# Reading a nanobody interface, mutant by mutant

The target is a DUF6894 domain-containing protein from an unclassified Sphingomonas, possibly just one domain of it.

Target sequence: MPQYYFHIHNGSGLTPDEEGQDLPGPREAHAAALAGIRSLLAGEVDEGSLDLDGRLEITDALGEPVRTVPFAEAVAVTPPGRENR

Starting nanobody: QVQLVESGGGLVQAGDSLRLSCAASGRTARVLIMGWFRQAPGKERERVASINLIFDRTDYADSVKGRFTISRDNAKRTLYLQMNTLKPEDTAVYYCAATENRDNTYWGQGTQVTVSS

Predicted structure:
């Protein structure tokens, strides 16, 4: 089963994934990336902040890029209504 | 910034179990990896176990695999190390570590574990 690595780029910098995860293919890797981003953002919300300026980069076992997933792709945000904006 | 406070160390006999705790406080949302390290007298600090908090993936040093278990409680912002079947060679100061990025790791002050034969 192919191995994928999930590297986080955000305001703190790069957090590389040194362990990786065995998944059947790129579709499953993309689904895992979305779930990981949601978990990360949920932790920020618990501390009263939300920063969508970041991405998760998926690489294969050779370090080749598979997909880049912006944080904003993982969540839908509905802003509050504002009359004078 | 992140503050880490370890507890649960002590003196035990070989074959006993012990559970370490690490309470994290401060701005912890950017911490993506946590782990336990240990340093015995005259030896270099070595990684014991780690957990990727995003994917809940764990990794262990070969010397502790099958005996130690790392876990966490997100609601309490606490990291645990369950140490079973302790051996005298497990005697060390155990440190909690939290990694925010490649170059930014926070450390606790450590808790002593002593395993007598």
């Amino acid at each position: 089963m192919p191995q994928y690595y999930f590297h986080i780029h955000n305001g703190s910098g790069l957090t590389p994934d040194e362990e990786g995860q065995d998944l059947p293919g790129p579709r499953e890797a993309h689904a895992a990336a979305l779930a990981g981003i949601r978990s990360l953002l949920a932790g920020e919300v618990d501390e009263g902040s939300l920063d969508l300026d970041g991405r998760l980069e998926i690489t294969d076992a050779l370090g080749e890029p598979v997909r880049t997933v912006p944080f904003a792709e993982a969540v839908a945000v509905t802003p509050p209504g504002r009359e004078n904006r | 910034q992140v503050q880490l406070v370890e507890s649960g160390g002590g003196l035990v006999q070989a074959g006993d179990s012990l559970r370490l705790s690490c309470a994290a406080s401060g701005r912890t949302a950017r911490v993506l990896i946590m782990g336990w390290f240990r340093q015995a007298p005259g030896k270099e600090r070595e990684r014991v176990a780690s957990i990727n908090l995003i994917f809940d993936r764990t990794d262990y040093a070969d010397s502790v695999k099958g005996r130690f278990t790392i876990s966490r409680d997100n609601a309490k912002r606490t990291l645990y190390l369950q140490m079973n079947t302790l051996k005298p060679e497990d005697t060390a100061v155990y440190y909690c570590a939290a990694t925010e990025n490649r170059d930014n790791t926070y450390w606790g002050q450590g808790t002593q574990v002593t395993v007598s034969s």

The site on the target spans strand residues Phe6, Ile8 and Leu56, a loop from Gly11 to Gln21, a helical face from Ala32 to Glu47, and nearby Asp51. Numbering runs sequentially along each chain, with no antibody scheme.

Every structure and binding outcome here is computed, not measured. Each mutant is made from, and compared with, the incumbent, the best design so far.

## R30G and I54L

Problem: Predict how R30G with I54L affects complex formation.

Solution: It is predicted to be disfavoured. In CDR1, glycine gives up Arg30's hydrogen bond to target Ser12 and salt bridges to Glu44 and Asp51. In CDR2, Leu54 keeps target Leu40 but trades Gly36 for Ile8. Either mutation could be responsible.

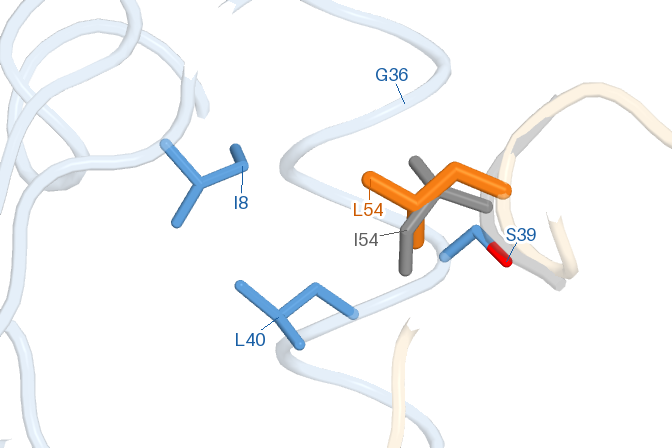
I54L near Ile8, Gly36 and Leu40, with the old side chain gray, the new one orange and target residues blue. In every panel, a dashed line is a polar contact in that particular model; the discussion ignores those that don't recur across predictions.

## N101K

Problem: Does N101K reduce binding?

Solution: Yes, sharply, by prediction. CDR3's Asn101 rests on target Ser12 and hydrogen-bonds to its backbone, whereas the mutant cannot be placed reliably. Lysine may be too long for this spot.

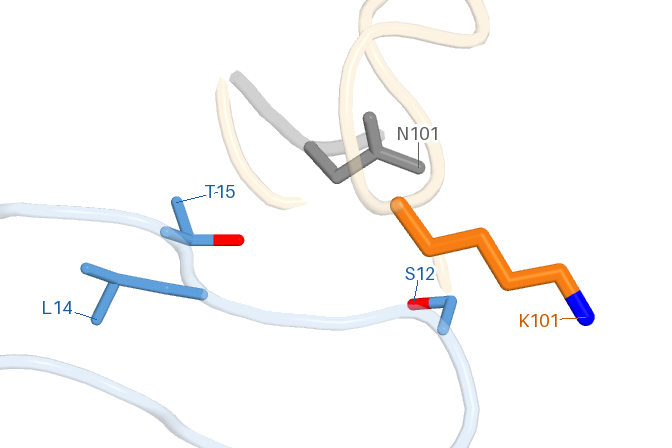
N101K near target Ser12, Leu14 and Thr15.

## I54V and D59Y

Problem: If built, would the I54V, D59Y mutant outbind the incumbent?

Solution: Most likely, yes, and it becomes the incumbent. Val54 touches target Ile8 and Gly36, where isoleucine touched Gly36 and Leu40. CDR2's Tyr59 lies against target Glu19 without aspartate's like charge, plausibly relieving repulsion. Framework Arg47 gains a salt bridge to that glutamate, and binder Arg102 meets target Pro16. The two mutations share the credit.

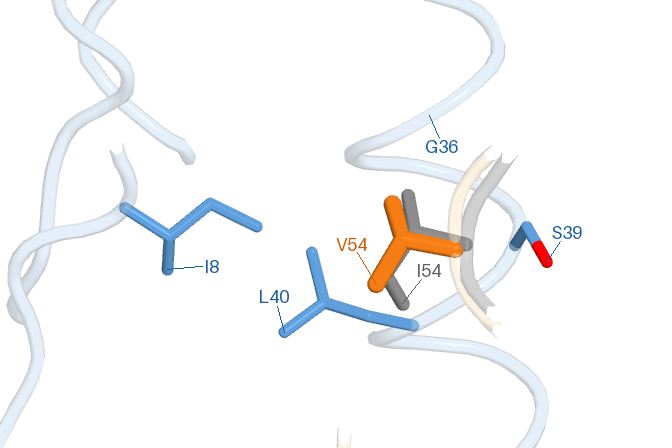
I54V near target Ile8, Gly36 and Leu40.

## I33T and N101F

Problem: True or false: I33T with N101F changes binding very little.

Solution: False; predicted binding deteriorates greatly, and no dependable pose emerges. CDR1's Ile33 only grazes target Thr15, while binder Asn101 sits against target Ser12 and Gly13. As with lysine, bulk at 101 is suspect, though I33T may contribute.

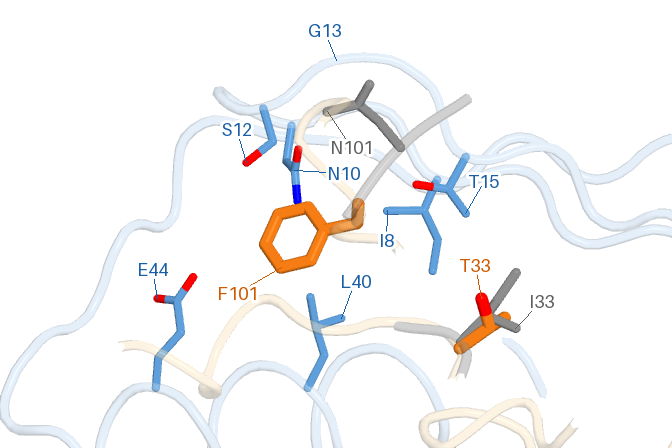
N101F and I33T laid onto the earlier pose, near target Ser12, Gly13 and Thr15.

## Y59P

Problem: What does Y59P do to complex formation?

Solution: It is predicted to be disfavoured. Both residues touch target Glu19, so contacts do not explain the loss. Proline may strain the binder's backbone.

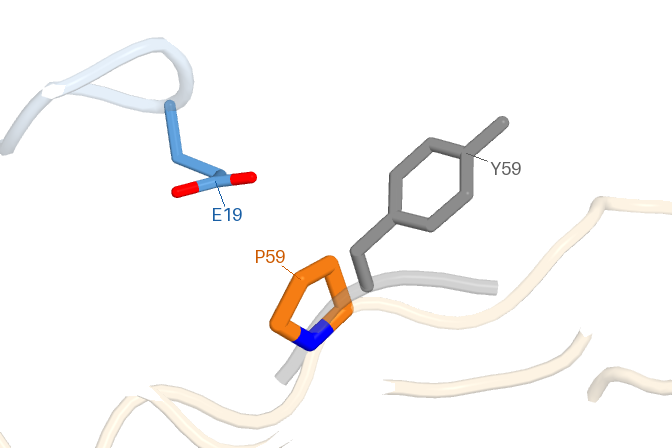
Y59P near target Glu19.

## F55E and Y59A

Problem: Do F55E and Y59A together weaken binding?

Solution: Yes, the predicted loss is large, and the complex becomes uncertain. CDR2's Phe55 lies on target Phe6 and Gly36, a nonpolar surface probably ill suited to a charge. Alanine also removes the ring that meets target Glu19.

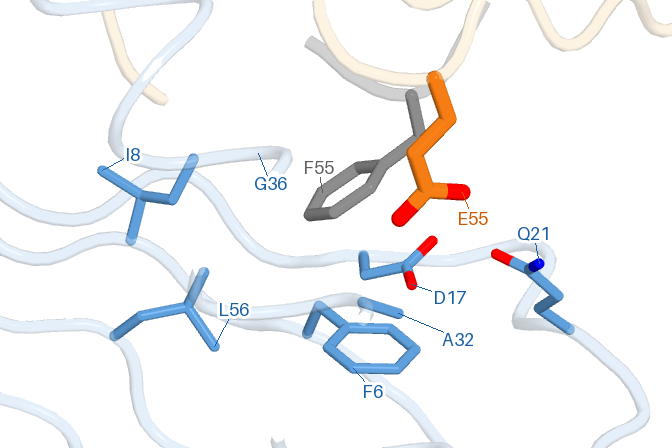
F55E laid onto the earlier pose, near target Phe6, Ile8 and Gly36.

## R27G and R30G

Problem: Would a mutant with R27G and R30G beat the incumbent?

Solution: Probably not; it is expected to fall short. CDR1 position 27 only brushes target Glu47 either way. Binder Arg30, here just skimming target Ser12, Glu44 and Asp51, gives way to a glycine with no lasting contact. Such faint contacts explain little; two glycines may loosen the loop.

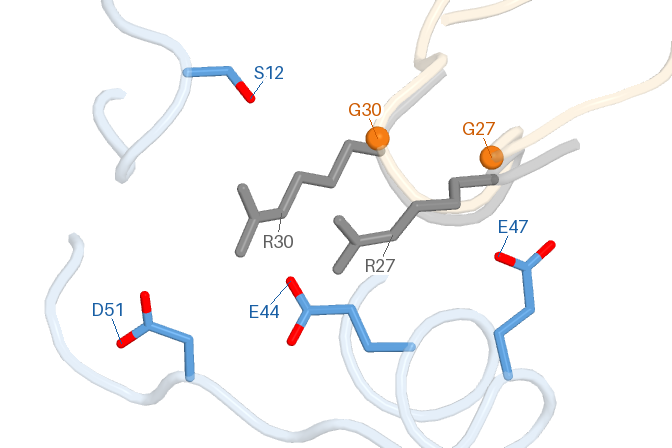
R30G and R27G near target Ser12, Glu44, Glu47 and Asp51.

## F55Y

Problem: True or false: F55Y changes binding very little.

Solution: True, by prediction, and the incumbent stays. Tyrosine keeps the contacts with target Phe6 and Gly36 and adds a hydrogen bond to Ala32's backbone. Binder Val54 loses target Ile8, perhaps offsetting that gain.

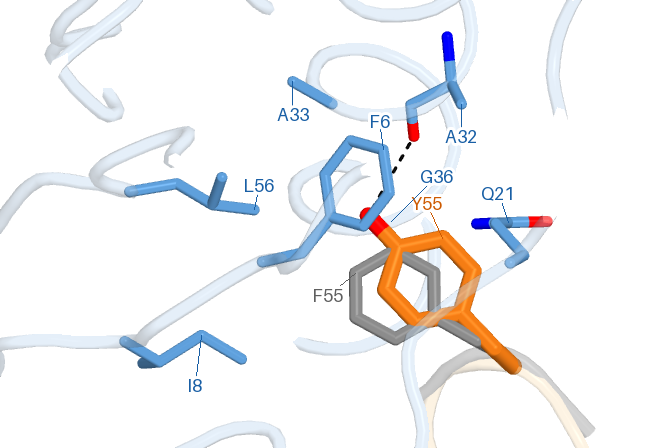
F55Y near target Phe6, Ala32 and Gly36.

## V54I and R102I

Problem: Predict the effect of V54I with R102I on complex formation.

Solution: It is computed to be disfavoured. Ile54 exchanges target Ile8 for Leu40. CDR3's Ile102 keeps arginine's backbone hydrogen bond with target Leu14 and its contact with Pro16. Valine may fit better at 54, but losing a positive charge near an acidic loop could also matter.

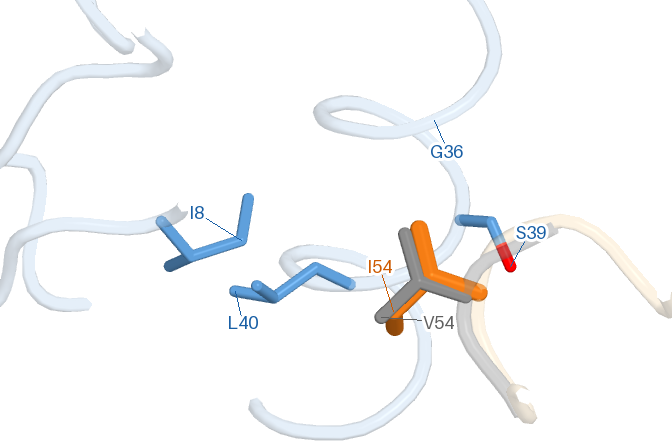
V54I near target Ile8, Gly36 and Leu40.

## F55I and R57H

Problem: Does F55I with R57H reduce binding?

Solution: Yes, heavily in the model, which finds no trustworthy pose. Isoleucine removes the flat ring from target Phe6 and Gly36. Histidine replaces CDR2's Arg57, which forms a salt bridge with target Asp17, hydrogen-bonds to Gly20's backbone and lies along Gln21. Their effects cannot be separated.

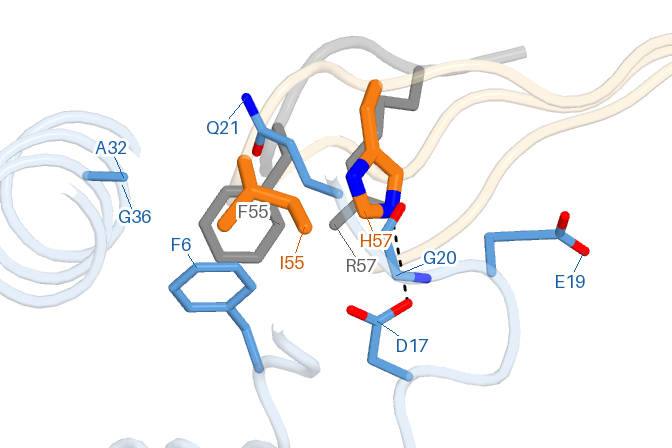
R57H and F55I near target Phe6, Asp17, Gly20, Gln21 and Gly36.

## R30N

Problem: If built, would R30N outbind the incumbent?

Solution: Probably not; they are predicted to be even, so Arg30 stays. Asparagine swaps glancing contacts with target Ser12, Glu44 and Asp51 for a hydrogen bond to Ser12. A positive charge seems optional here.

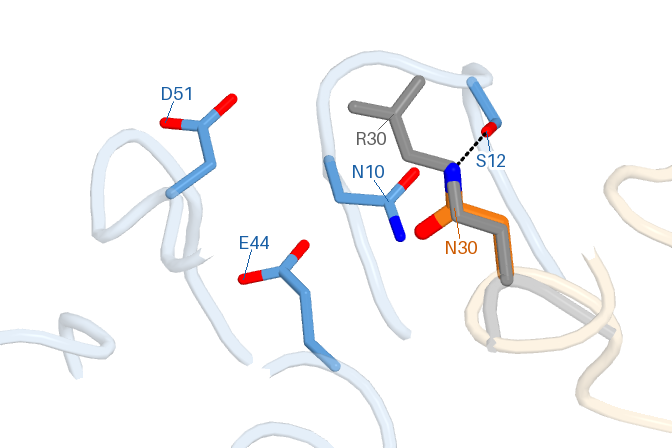
R30N near target Ser12, Glu44 and Asp51.

## L32N and T105V

Problem: True or false: L32N with T105V changes binding very little.

Solution: False; predicted binding improves, giving a new incumbent. CDR1's Asn32 keeps leucine's contacts with target Ile8 and Thr15, drops Leu40 and adds a hydrogen bond to Thr15. Binder Val54 picks up target Leu40, binder Phe55 reaches target Leu56, and framework Arg47 pairs with target Glu18. CDR3 position 105 makes no persistent contact either way, so L32N is the likelier cause, though untested alone.

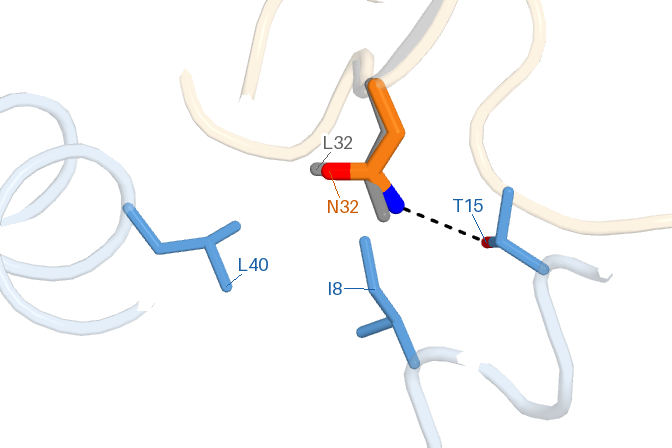
L32N near target Ile8, Thr15 and Leu40.

## N101S

Problem: How does N101S affect complex formation?

Solution: It is predicted to be favoured, and Ser101 is carried forward. Like asparagine, serine hydrogen-bonds to target Ser12's backbone and touches Ser12, Gly13 and Leu14. Unchanged contacts cannot explain the gain, but the lysine and phenylalanine mutants also suggest that space is limited.

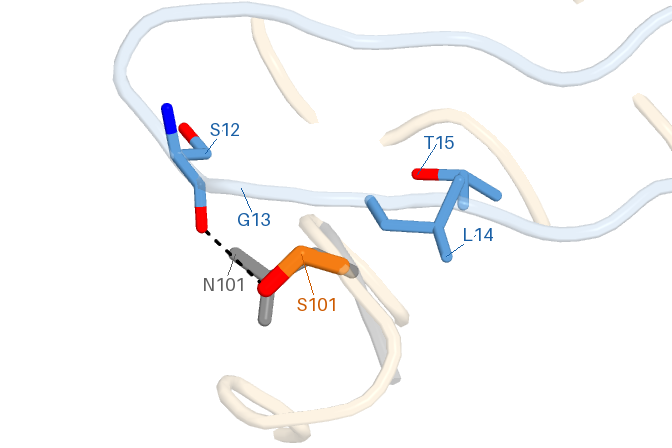
N101S near target Ser12, Gly13 and Leu14.

## R57V

Problem: Does R57V reduce binding?

Solution: No, predicted binding holds, and the incumbent stays. Valine gives up the salt bridge to target Asp17 and hydrogen bonds to Gly20 and Gln21, and simply rests on Glu19 and Gln21. Exposed polar contacts compete with water, which may be why they add so little.

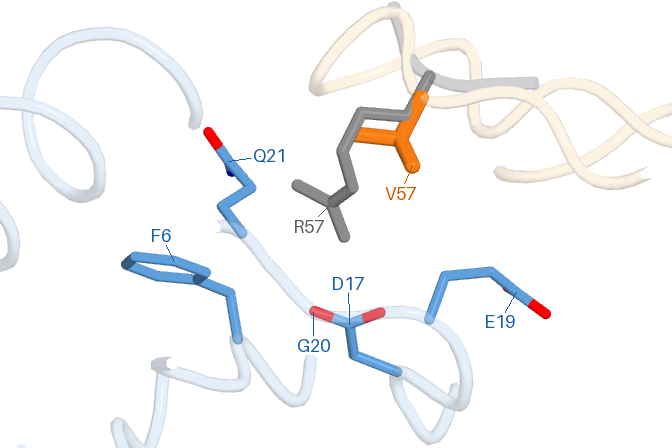
R57V near target Asp17, Glu19, Gly20 and Gln21.

## T28S and R102K

Problem: Would a mutant with T28S and R102K beat the incumbent?

Solution: Probably not; a tie is predicted, and neither mutation is kept. CDR1's Ser28 preserves threonine's backbone and side-chain hydrogen bonds to target Glu47. Lys102 preserves arginine's charge, backbone bond to target Leu14, and contacts with Leu14 and Pro16.

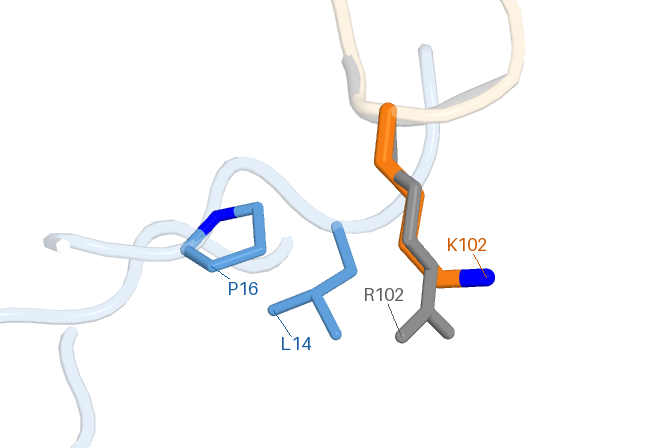
R102K near target Leu14 and Pro16.

## R30P and R57K

Problem: True or false: R30P with R57K changes binding very little.

Solution: False; predicted binding deteriorates severely. Pro30 merely touches target Glu44, where this incumbent's arginine forms salt bridges with Glu44 and Asp51. Binder Thr28 loses its bonds to target Glu47, and binder Ala29 leaves Glu44. Lys57 retains only the bond to target Gly20. Since valine is tolerated at 57, proline distorting CDR1 is the likelier cause.

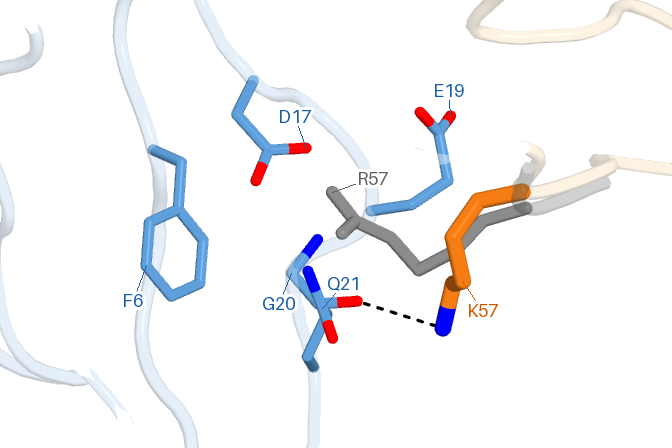
R57K near target Asp17, Gly20 and Gln21.

## F55W

Problem: Predict the outcome of F55W on complex formation.

Solution: It is expected to be disfavoured. Tryptophan keeps target Phe6, Gly36 and Leu56, reaches Ile8 and hydrogen-bonds to Ala32's backbone, while binder Val54 loses Ile8. Tyrosine costs that contact too without a net penalty, so tryptophan's greater bulk may be the difference.

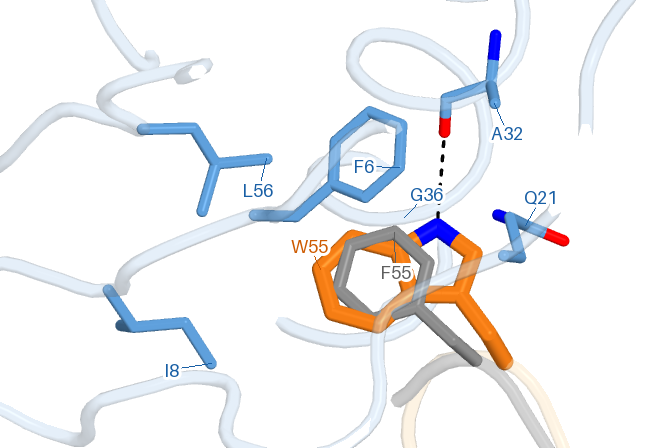
F55W near target Phe6, Ile8, Ala32, Gly36 and Leu56.

## V54T and R57D

Problem: Does V54T with R57D weaken binding?

Solution: Yes, markedly, by prediction. Polar Thr54 keeps target Gly36 and Leu40 but loses Ile8. Asp57 retains the bond to target Gly20 and touches Glu19, but faces Asp17 with a like charge. Repulsion and poorer nonpolar contact may both count, despite binder Phe55 newly meeting target Gln21.

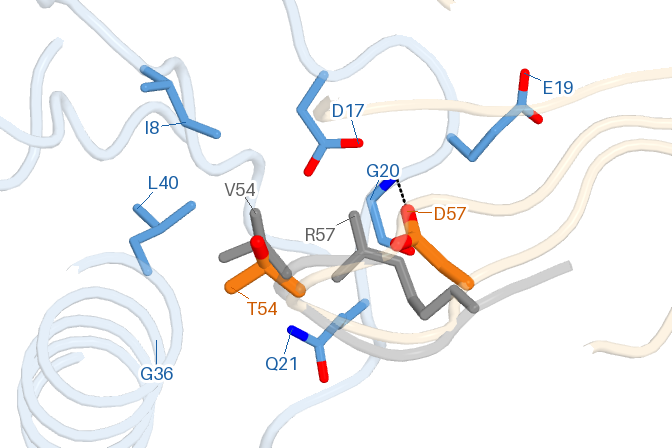
R57D and V54T near target Ile8, Asp17, Glu19, Gly36 and Leu40.

## L53Y and Y59R

Problem: If built, would the L53Y, Y59R mutant outbind the incumbent?

Solution: Probably not; it is predicted to fall short. CDR2 position 53 hardly reaches target Ser39 with either residue. Arg59 trades tyrosine's contact with target Glu19 for a salt bridge to Glu18, but binder Arg47 loses Glu19 and binder Arg57 loses Gly20. A third arginine may disturb the other two, though L53Y could contribute.

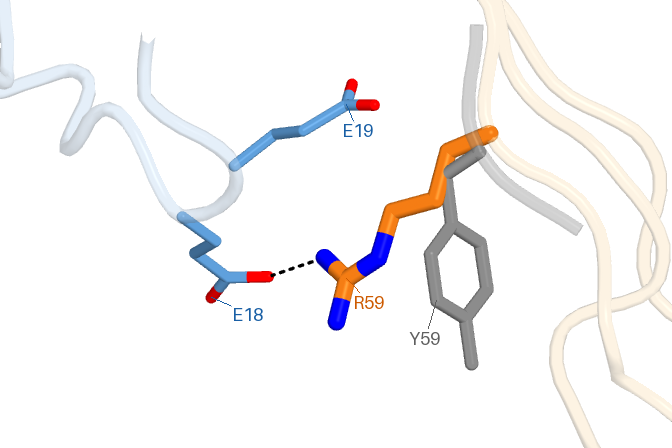
Y59R near target Glu18 and Glu19.

## The resulting design

The best design carries L32N, I54V, D59Y, N101S and T105V. Its modelled interface is confident, and its predicted binding is far better than the starting nanobody's.

Final sequence: QVQLVESGGGLVQAGDSLRLSCAASGRTARVNIMGWFRQAPGKERERVASINLVFDRTYYADSVKGRFTISRDNAKRTLYLQMNTLKPEDTAVYYCAATESRDNVYWGQGTQVTVSS

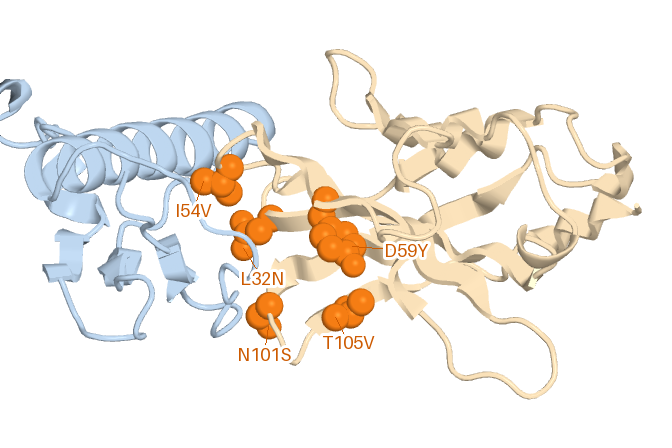
The final complex, with the target pale blue, the binder pale orange and side chains that differ from the start as orange spheres.

## What this target wants

On the nonpolar patch formed by target Phe6, Ile8, Gly36, Leu40 and Leu56, the predictions favour a compact valine at binder position 54 and phenylalanine or tyrosine at 55. Along target Ser12 to Pro16, they favour a small polar residue at 101, backbone pairing from arginine or lysine at 102, and probably asparagine at 32.

The acidic stretch from target Asp17 to Glu19 is met by binder Arg47, Tyr59 and Arg57, though valine serves equally at 57. Target Glu47 is held by a hydroxyl at binder 28, the CDR1 backbone and framework Arg77. Binder position 30 accepts arginine or asparagine.

The predictions discourage long or bulky side chains at 101, tryptophan at 55 and proline at 59. On evidence from paired mutations only, they also discourage glycine or proline at 30, nonaromatic residues at 55, and negative charge at 57 or 59. Extra hydrogen bonds and salt bridges do not by themselves ensure better predicted binding.